# Side-chain replacements in a nanobody against an ECF sigma factor

The target is the RNA polymerase sigma-24 subunit, ECF subfamily, from Sphingobacteriaceae.

Target sequence: MHTQMSDAELIELLRQDDQAAMREIFERYWKKLFSVALNRLAVPEQAEECVLDVLISVWERRNNLSLKHTLATYLAVAVKYRAIRILAKEYQKGLQNTVELKAYELYGYDVSSVDEYILEKELMETLETAVKQLPEKCRLIYRMSSEQGMSYKEIAKKLNLSEKTVQAHLTKATKTLRSDLGKQYPTFLISVVITSLHHLS

Starting nanobody, numbered sequentially rather than by an antibody scheme: QVKLEESGGGLVQAGGSLRLSCAASGRTRGFAEMGWFRQTPGKERELVAAIGWFNGKTHYADSVKGRFTISRDNAKSTVYLQMNSLKPEDTAVYYCAAETVISGRYYWGPGTQVTVSS

A model of the two together, with the target as the first chain:
């Protein structure tokens, strides 16, 4: 029964505390989301926890969940940001160790760790500001690819463009975003933030 | 890997009470359901009680309704079975089980003996 329901119908059932709807969402999305997470994190346990956090949060927020796009898009974006959070935590641990040694050698001061929540929020706000500054067509195509999870083929069809043209705009957008964020954040963190999720649809 | 460990079994007089606990360790966040089964020699395992991991919804075998209560502590990945008004018919090995959402497989504990004397 639940296997034939739309994602929208499943979300409504979640609001009625229907646990079978949650199981169906897991079955639909687990493998795809785990692959996306593993490509970013490279550690299976971290990828598993990333996807679990995202899927469980759908249940936890079921009464307040307002989807502007498809569930698939929401989940893909959520996995991307959760992976950023995990990598930011690892970066802070590495940065703290390096800064402690460097600060001890050069300046003699202790650098307090940055709250992972604050770093994640600041990175997302910085990214959004940079995305808003993209040329209009680049920005549109970037949001369709990165935020809506659309493939090159789907974007090309919707905008009546060639796949080659779509790829060129994405390349320009990602180059611009890497340049804008590069002074503040390490390359691997930026790469996670701006990587396309075009395989989810 | 999920590992389940039961505790709280033992010998009790008819009319008495026992509280079973089952602690899960390992990859415990992906459960759909946890519960208790029991088995007497020569018979198949039968469901006693189950609880939905997300919605907390319980159900019970008819033979234990009103006497047994299942509860959970998701933070500790633990389920409990409060067994009241025990009867000699409740004598069995009690197994904790967890069903995962991802694989739909059941994981089983080693079991704990409950013996109810007349």
């Amino acid at each position: 029964m639940h296997t034939q329901m739309s994602d929208a119908e499943l979300i409504e059932l979640l609001r009625q505390d229907d646990q079978a709807a949650m199981r169906e969402i897991f079955e639909r999305y687990w493998k795809k989301l785990f692959s996306v997470a593993l490509n970013r994190l490279a550690v299976p346990e971290q990828a598993e926890e990333c996807v679990l956090d995202v899927l469980i949060s759908v249940w936890e927020r079921r009464n307040n969940l307002s989807l502007k796009h498809t569930l698939a898009t929401y989940l893909a974006v959520a996995v991307k940001y959760r992976a950023i959070r995990i990598l930011a935590k690892e970066y802070q641990k590495g940065l703290q160790n390096t800064v402690e040694l460097k600060a001890y050698e050069l300046y003699g001061y202790d650098v307090s760790s940055v709250d992972e929540y604050i770093l994640e929020k600041e990175l997302m706000e910085t990214l959004e500001t940079a995305v808003k500054q993209l040329p209009e067509k680049c920005r549109l195509i970037y949001r369709m690819s990165s935020e809506q999870g659309m493939s090159y083929k789907e974007i090309a069809k919707k905008l009546n463009l060639s796949e080659k043209t779509v790829q060129a705009h994405l390349t320009k957008a990602t180059k611009t975003l890497r340049s804008d964020l590069g002074k503040q954040y390490p390359t691997f963190l930026i790469s996670v933030v701006i990587t396309s999720l075009h395989h989810l649809s | 890997q999920v590992k389940l460990e039961e505790s709280g079994g033992g010998l009790v007089q008819a009319g008495g009470s026992l509280r079973l606990s089952c602690a899960a360790s390992g990859r415990t966040r992906g459960f759909a359901e946890m519960g208790w089964f029991r088995q007497t020699p020569g018979k198949e395992r039968e469901l006693v009680a189950a609880i939905g991991w997300f919605n907390g919804k319980t159900h019970y075998a008819d033979s234990v309704k009103g006497r047994f209560t299942i509860s959970r502590d998701n933070a500790k990945s633990t389920v409990y079975l409060q067994m009241n008004s025990l009867k000699p018919e409740d004598t069995a090995v009690y197994y904790c089980a967890a069903e995962t959402v991802i694989s739909g497989r059941y994981y089983w504990g080693p079991g704990t003996q409950v013996t109810v004397s007349s």

Every structure and binding outcome here is a computed prediction, not a measurement.

## Candidate 1: W53S and V101E

For the W53S and V101E variant, predicted affinity declines sharply from that of the starting design. Originally, binder Trp53 in CDR2 makes a backbone hydrogen bond to target Gln19, while binder Val101 in CDR3 rests against target Arg23 and Phe26. The variant cannot be placed reliably on the target, so its contacts are unknown.

Serine removes a large ring that may support CDR2, and glutamate puts a charge where valine meets an aromatic surface. Either replacement, or both, could be responsible. The starting design remains the parent sequence, the best design so far, on which the next candidate is built.

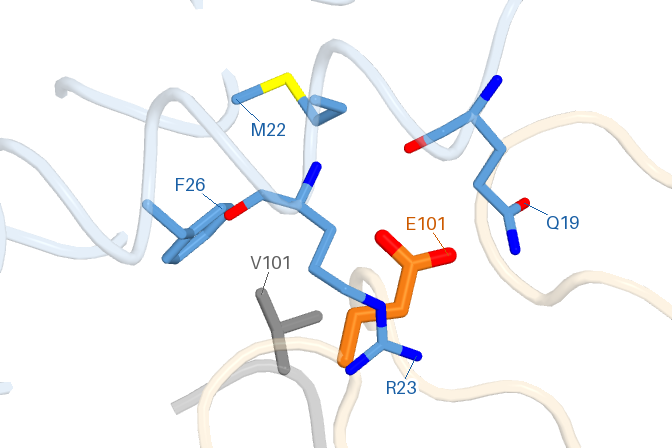
V101E laid onto the earlier pose, with the old side chain gray, the new one orange, and target Gln19, Met22, Arg23 and Phe26 blue. Throughout, dashed lines are the polar contacts of just the one model drawn; some don't hold up in repeat predictions, and the text doesn't count them.

## Candidate 2: I102W

I102W on the binder takes predicted binding down relative to the parent sequence. Ile102 in CDR3 sits against target Trp30, whereas the new tryptophan loses that contact and only grazes target Glu48 and Leu52. A larger hydrophobic side chain helps only if it fits, and the rigid indole apparently cannot settle where isoleucine does. Ile102 stays.

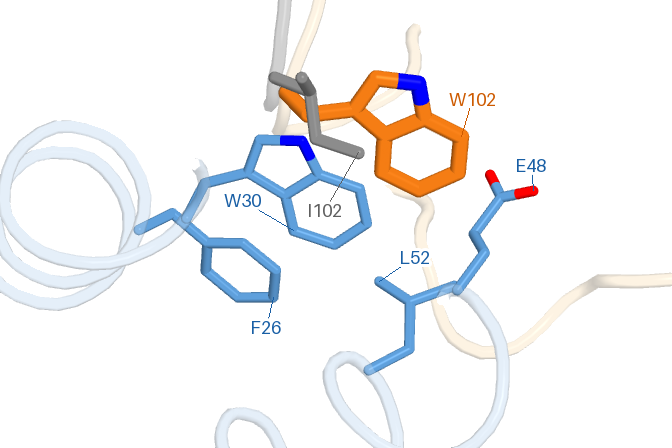
I102W with target Phe26, Trp30, Glu48 and Leu52.

## Candidate 3: T58A

Under T58A, the interface is predicted to become stronger. Neither threonine nor alanine at this CDR2 position makes a lasting contact with the target. The gains appear nearby in the loop, where binder Phe54 adds a backbone hydrogen bond to target Trp59 and binder Asn55 settles against target Asp17.

The effect therefore looks indirect: removing a branched side chain may let CDR2 sit more comfortably. T58A enters the parent sequence.

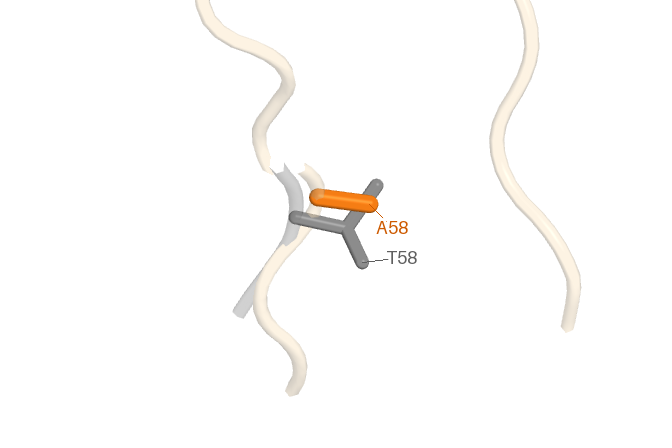
T58A, with no target residue near enough to draw.

## Candidate 4: G52F and E99D

Computed against the parent sequence, G52F with E99D is negative for binding. In CDR2, Gly52 only brushes target Gln19, and phenylalanine makes a fuller contact with it. In CDR3, the shorter Asp99 preserves the salt bridge that Glu99 makes with target Arg23.

However, binder Phe54 loses its backbone hydrogen bond to target Trp59, and binder Asn55 no longer lies against target Asp17 and Gln19. The added ring may displace its neighbors, although the two replacements' effects cannot be separated. Neither is kept.

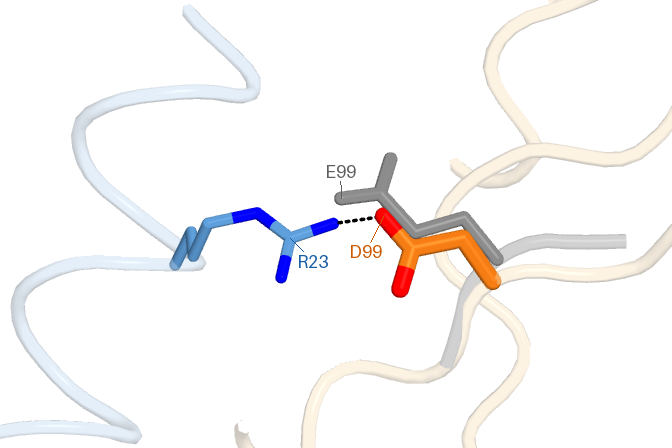
E99D with target Arg23.

## Candidate 5: R29G

The R29G variant is expected to lose affinity for the target. Arg29 in CDR1 lies along target Glu49 and forms salt bridges with both it and target Asp53. Glycine leaves only faint contacts with target Phe26, Glu48 and Leu52, and binder Asn55 also loses its packing against target Asp17.

The two acidic residues are about one helical turn apart, which suits arginine's long reach and broad, positively charged tip. Losing that pairing probably explains the decline, and Arg29 is retained.

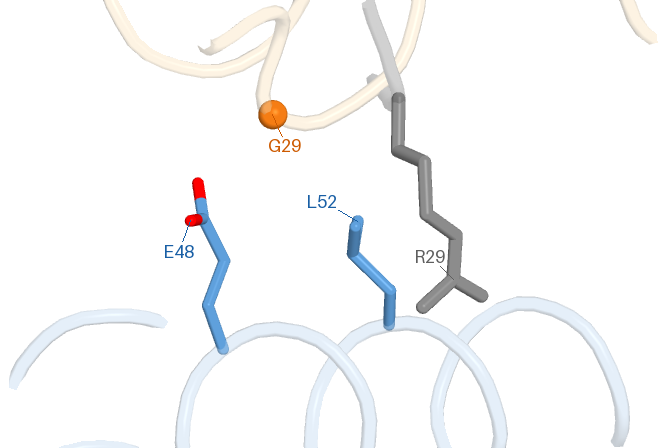
R29G, with the old binder laid onto the new pose beside target Glu48 and Leu52.

## Candidate 6: G52R

For the G52R variant, modelled affinity declines steeply. Binder Gly52 makes just a glancing contact with target Gln19, and the arginine variant has no trustworthy bound arrangement. Together with the earlier candidate containing G52F, this suggests that the position has little room or needs glycine's backbone freedom. A residue can matter while making hardly any contact, and Gly52 stays.

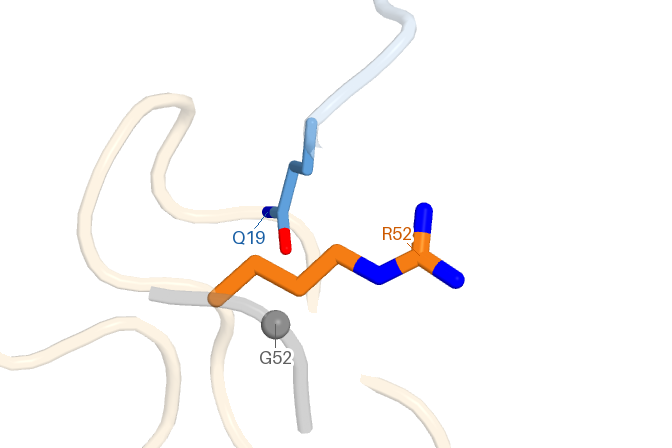
G52R with target Gln19.

## Candidate 7: Y106R

Y106R on the binder leaves predicted binding about level with the parent sequence. Neither residue at this CDR3 position engages the target consistently, which may be why such different chemistry is tolerated. The backbone hydrogen bond from binder Phe54 to target Trp59 disappears without an evident cost. The replacement is not carried forward.

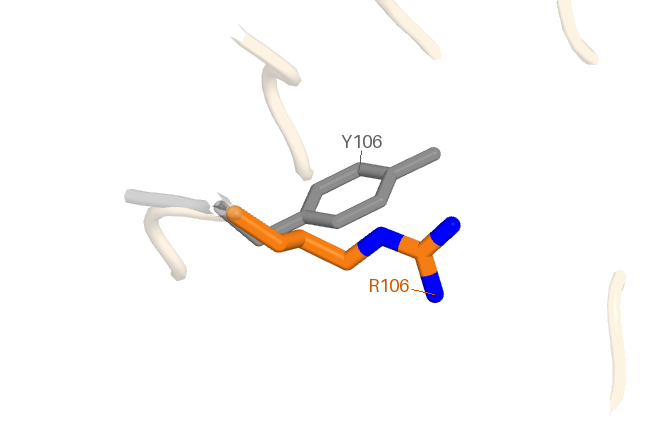
Y106R, with no target residue within drawing range.

## Candidate 8: F54P

Under F54P, the interface is predicted to become much weaker. Phe54 in CDR2 nestles among target Gln19, Met22, Phe26, Ile56 and Trp59, with backbone hydrogen bonds to Gln19 and Trp59. With proline, no dependable placement emerges.

Proline removes the aromatic ring, lacks a backbone amide hydrogen and restricts the loop's shape. Any of these could undermine what appears to be a central anchor, so Phe54 remains.

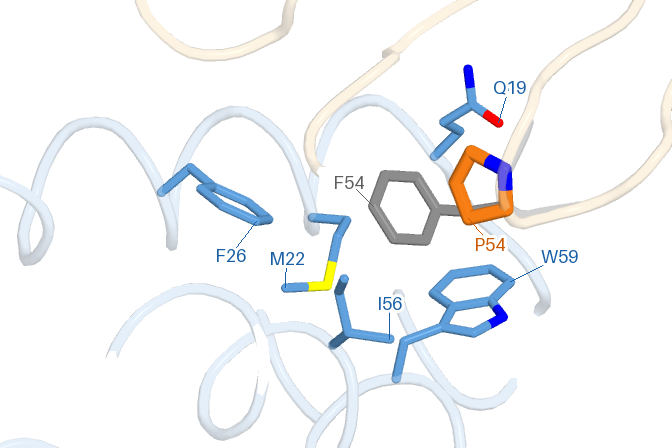
F54P laid onto the earlier pose, with target Gln19, Met22, Phe26, Ile56 and Trp59.

## Candidate 9: G30M

Computed against the parent sequence, G30M is essentially flat for binding. Gly30 in CDR1 skims target Leu52, while methionine fits against both that residue and target Trp30. Binder Arg29 also gains contact with target Leu52, and binder Thr100 adds a backbone hydrogen bond to target Arg23.

Meanwhile, binder Val101 loses its packing against that arginine. This loss, or the cost of ordering a flexible methionine, may offset the gains. The parent sequence is unchanged.

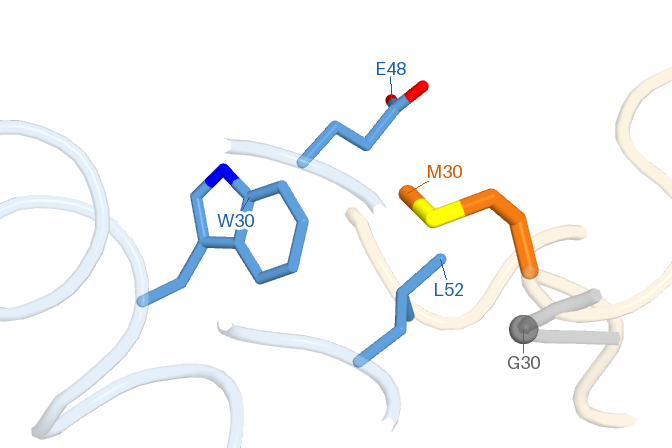
G30M with target Trp30, Glu48 and Leu52.

## Candidate 10: T100P

The T100P variant is expected to keep roughly the affinity of the parent sequence. Both threonine and proline at this CDR3 position make only marginal contact with target Arg23. In contrast to binder position 54, the backbone here seems to accommodate proline, and there is little side-chain contact to lose. T100P is not adopted.

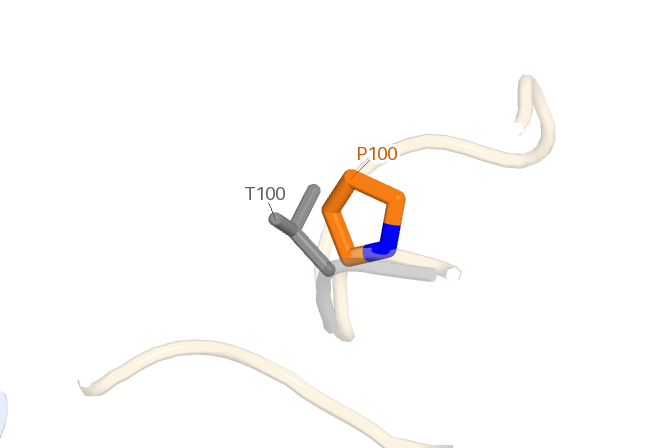
T100P, with no target residue close enough to appear.

## Candidate 11: A32F

For the A32F variant, predicted affinity improves. Ala32 in CDR1 offers a backbone hydrogen bond to target Gln19. Phenylalanine preserves it and adds packing against target Gln19 and Arg23. Although polar, both residues have methylene groups and flat ends that can support an aromatic ring.

That added surface plausibly outweighs the losses elsewhere: binder Phe54 gives up its contact with target Phe26 and its backbone hydrogen bond to target Trp59, and binder Val101 stops leaning on target Arg23. A32F joins T58A in the parent sequence.

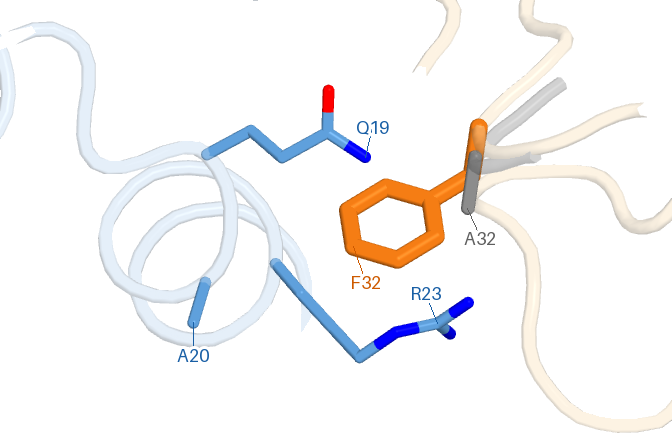
A32F with target Gln19, Ala20 and Arg23.

## Candidate 12: G30F

G30F on the binder sends predicted binding down from the parent sequence. Gly30 lightly touches target Leu52 and Ile56, and the new ring presses against Ile56. Binder Phe32 gains contact with target Phe26 but loses its packing against target Gln19, while binder Arg29 loses its salt bridge to target Asp53.

In this orientation, the ring seems to make its contact at the expense of useful ones elsewhere in CDR1. This candidate is set aside.

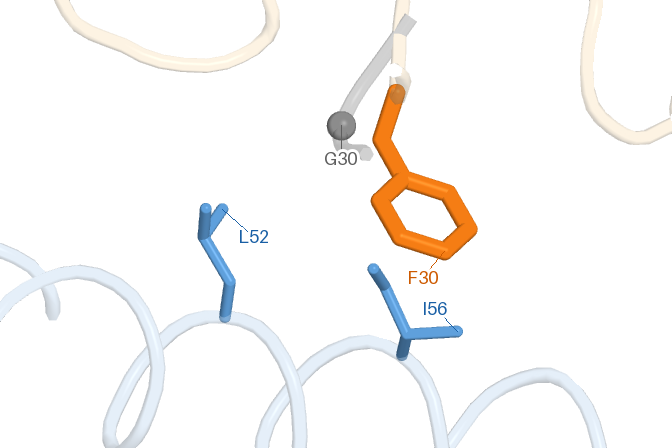
G30F with target Leu52 and Ile56.

## Candidate 13: F54Y

Under F54Y, the modelled interface becomes weaker. Like Phe54, binder Tyr54 contacts target Met22, Ile56 and Trp59 and makes a backbone hydrogen bond to target Gln19, but it loses the packing against Gln19. The added hydroxyl may be poorly accommodated in this largely nonpolar site, where it would shed water without an evident new partner. Phenylalanine is retained.

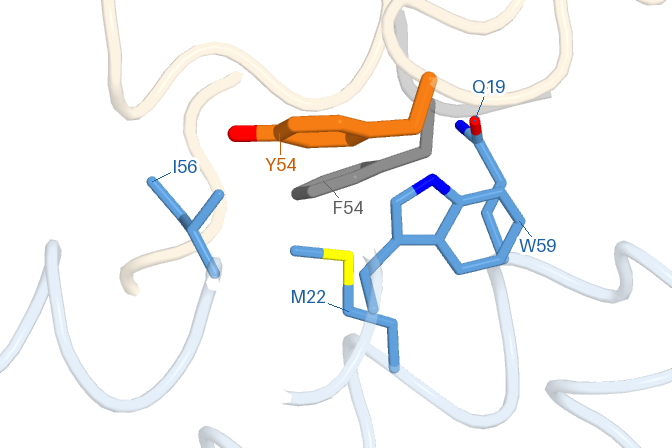
F54Y with target Gln19, Met22, Ile56 and Trp59.

## Candidate 14: G30F and T100L

Computed against the parent sequence, G30F with T100L is positive for binding. In place of glycine's faint contacts with target Leu52 and Ile56, binder Phe30 lies against target Trp30, Glu48 and Leu52. Binder Leu100 keeps threonine's backbone hydrogen bond to target Arg23.

Binder Arg29 holds its salt bridges and adds contact with target Leu52, and binder Val101 again rests on target Arg23. Binder Phe54 recovers its backbone hydrogen bond to target Trp59, though it loses its packing against target Ile56.

G30F alone lowers predicted binding in this same parent sequence, so adding T100L makes the difference. Leucine may adjust CDR3 so that the ring finds a better seat, but without a T100L-only candidate, cooperation cannot be distinguished from an independent benefit. Both replacements are carried forward.

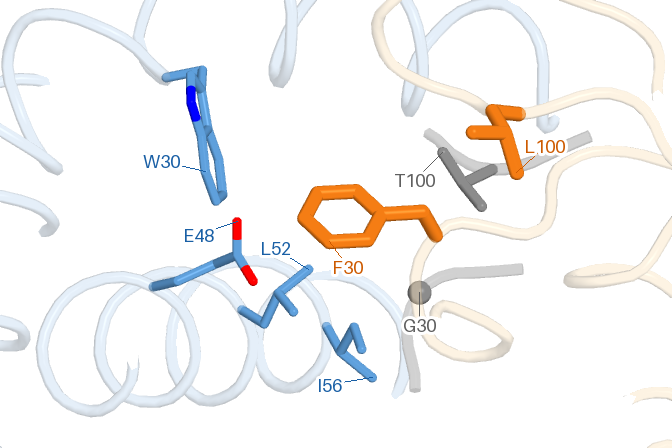
G30F and T100L with target Trp30, Glu48, Leu52 and Ile56.

## Candidate 15: V101I

The V101I variant is predicted to keep about the same affinity as the parent sequence. Binder Ile101 preserves valine's backbone hydrogen bond to target Arg23 and its packing against target Arg23 and Phe26, and it also reaches target Met22. The site appears to have room for an extra carbon but to gain little from it. Val101 stays.

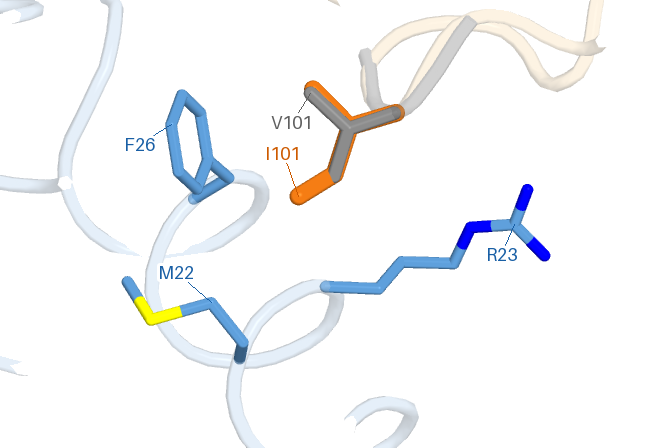
V101I with target Met22, Arg23 and Phe26.

## Candidate 16: F30R and V101L

For the F30R and V101L variant, computed affinity declines. Binder Arg30 forms a salt bridge with target Glu48 and still meets target Leu52, but it lacks phenylalanine's contact with target Trp30. Binder Leu101 reproduces valine's contacts with target Arg23 and Phe26, and binder Arg29 gains one with target Ile56.

A salt bridge may be poor compensation for aromatic packing, although a cost from V101L cannot be excluded. Neither replacement is kept.

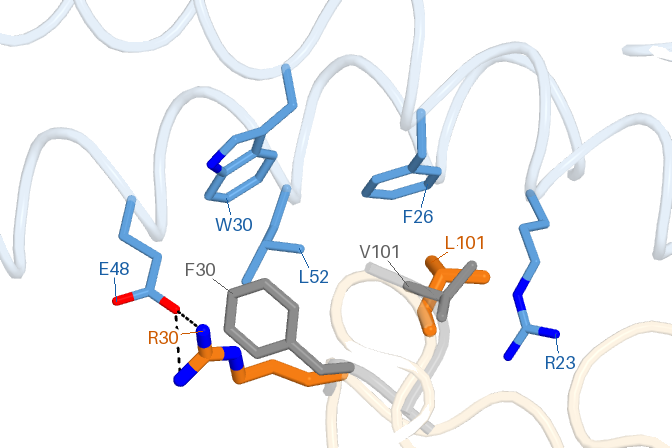
V101L and F30R with target Arg23, Phe26, Trp30, Glu48 and Leu52.

## The resulting design

The best design overall is candidate 14, which carries G30F, A32F, T58A and T100L. Its predicted binding is far better than that of the starting nanobody, and its interface is modelled with confidence.

Final sequence: QVKLEESGGGLVQAGGSLRLSCAASGRTRFFFEMGWFRQTPGKERELVAAIGWFNGKAHYADSVKGRFTISRDNAKSTVYLQMNSLKPEDTAVYYCAAELVISGRYYWGPGTQVTVSS

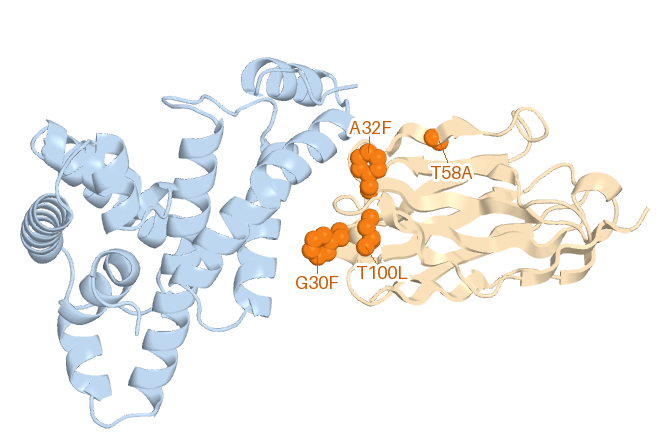
The whole final complex, with the target pale blue, the binder pale orange and the side chains that differ from the start shown as orange spheres.

## What this target wants from a binder

In CDR1, the predictions favor positive charge beside aromatic rings. Binder Arg27 pairs with target Glu48, and binder Arg29 with target Glu49 and Asp53. Binder Phe32 covers target Gln19, Ala20 and Arg23. Binder Phe30 meets target Trp30, Glu48 and Leu52, but is favored only alongside Leu100 in CDR3.

In CDR2, they favor phenylalanine at position 54, against target Gln19, Met22 and Trp59. The flanking Trp53 and Asn55 make backbone hydrogen bonds to target Gln19, and Asn55 also bonds to the backbone of target Asp17. Small residues at binder positions 52 and 58 appear to support this arrangement.

In CDR3, the favored design has an acidic residue at position 99 facing target Arg23, which also makes backbone hydrogen bonds with binder Leu100 and Val101. Valine or isoleucine suits position 101, beside target Arg23 and Phe26, and isoleucine suits position 102, beside target Phe26 and Trp30.

The predictions argue against bulk at binder position 52, proline or tyrosine at 54, tryptophan at 102 and removal of the Arg29 side chain. They also disfavor W53S paired with V101E, and F30R paired with V101L. Added contacts do not reliably improve predicted binding, so judge each replacement by what happens to its neighbors as well.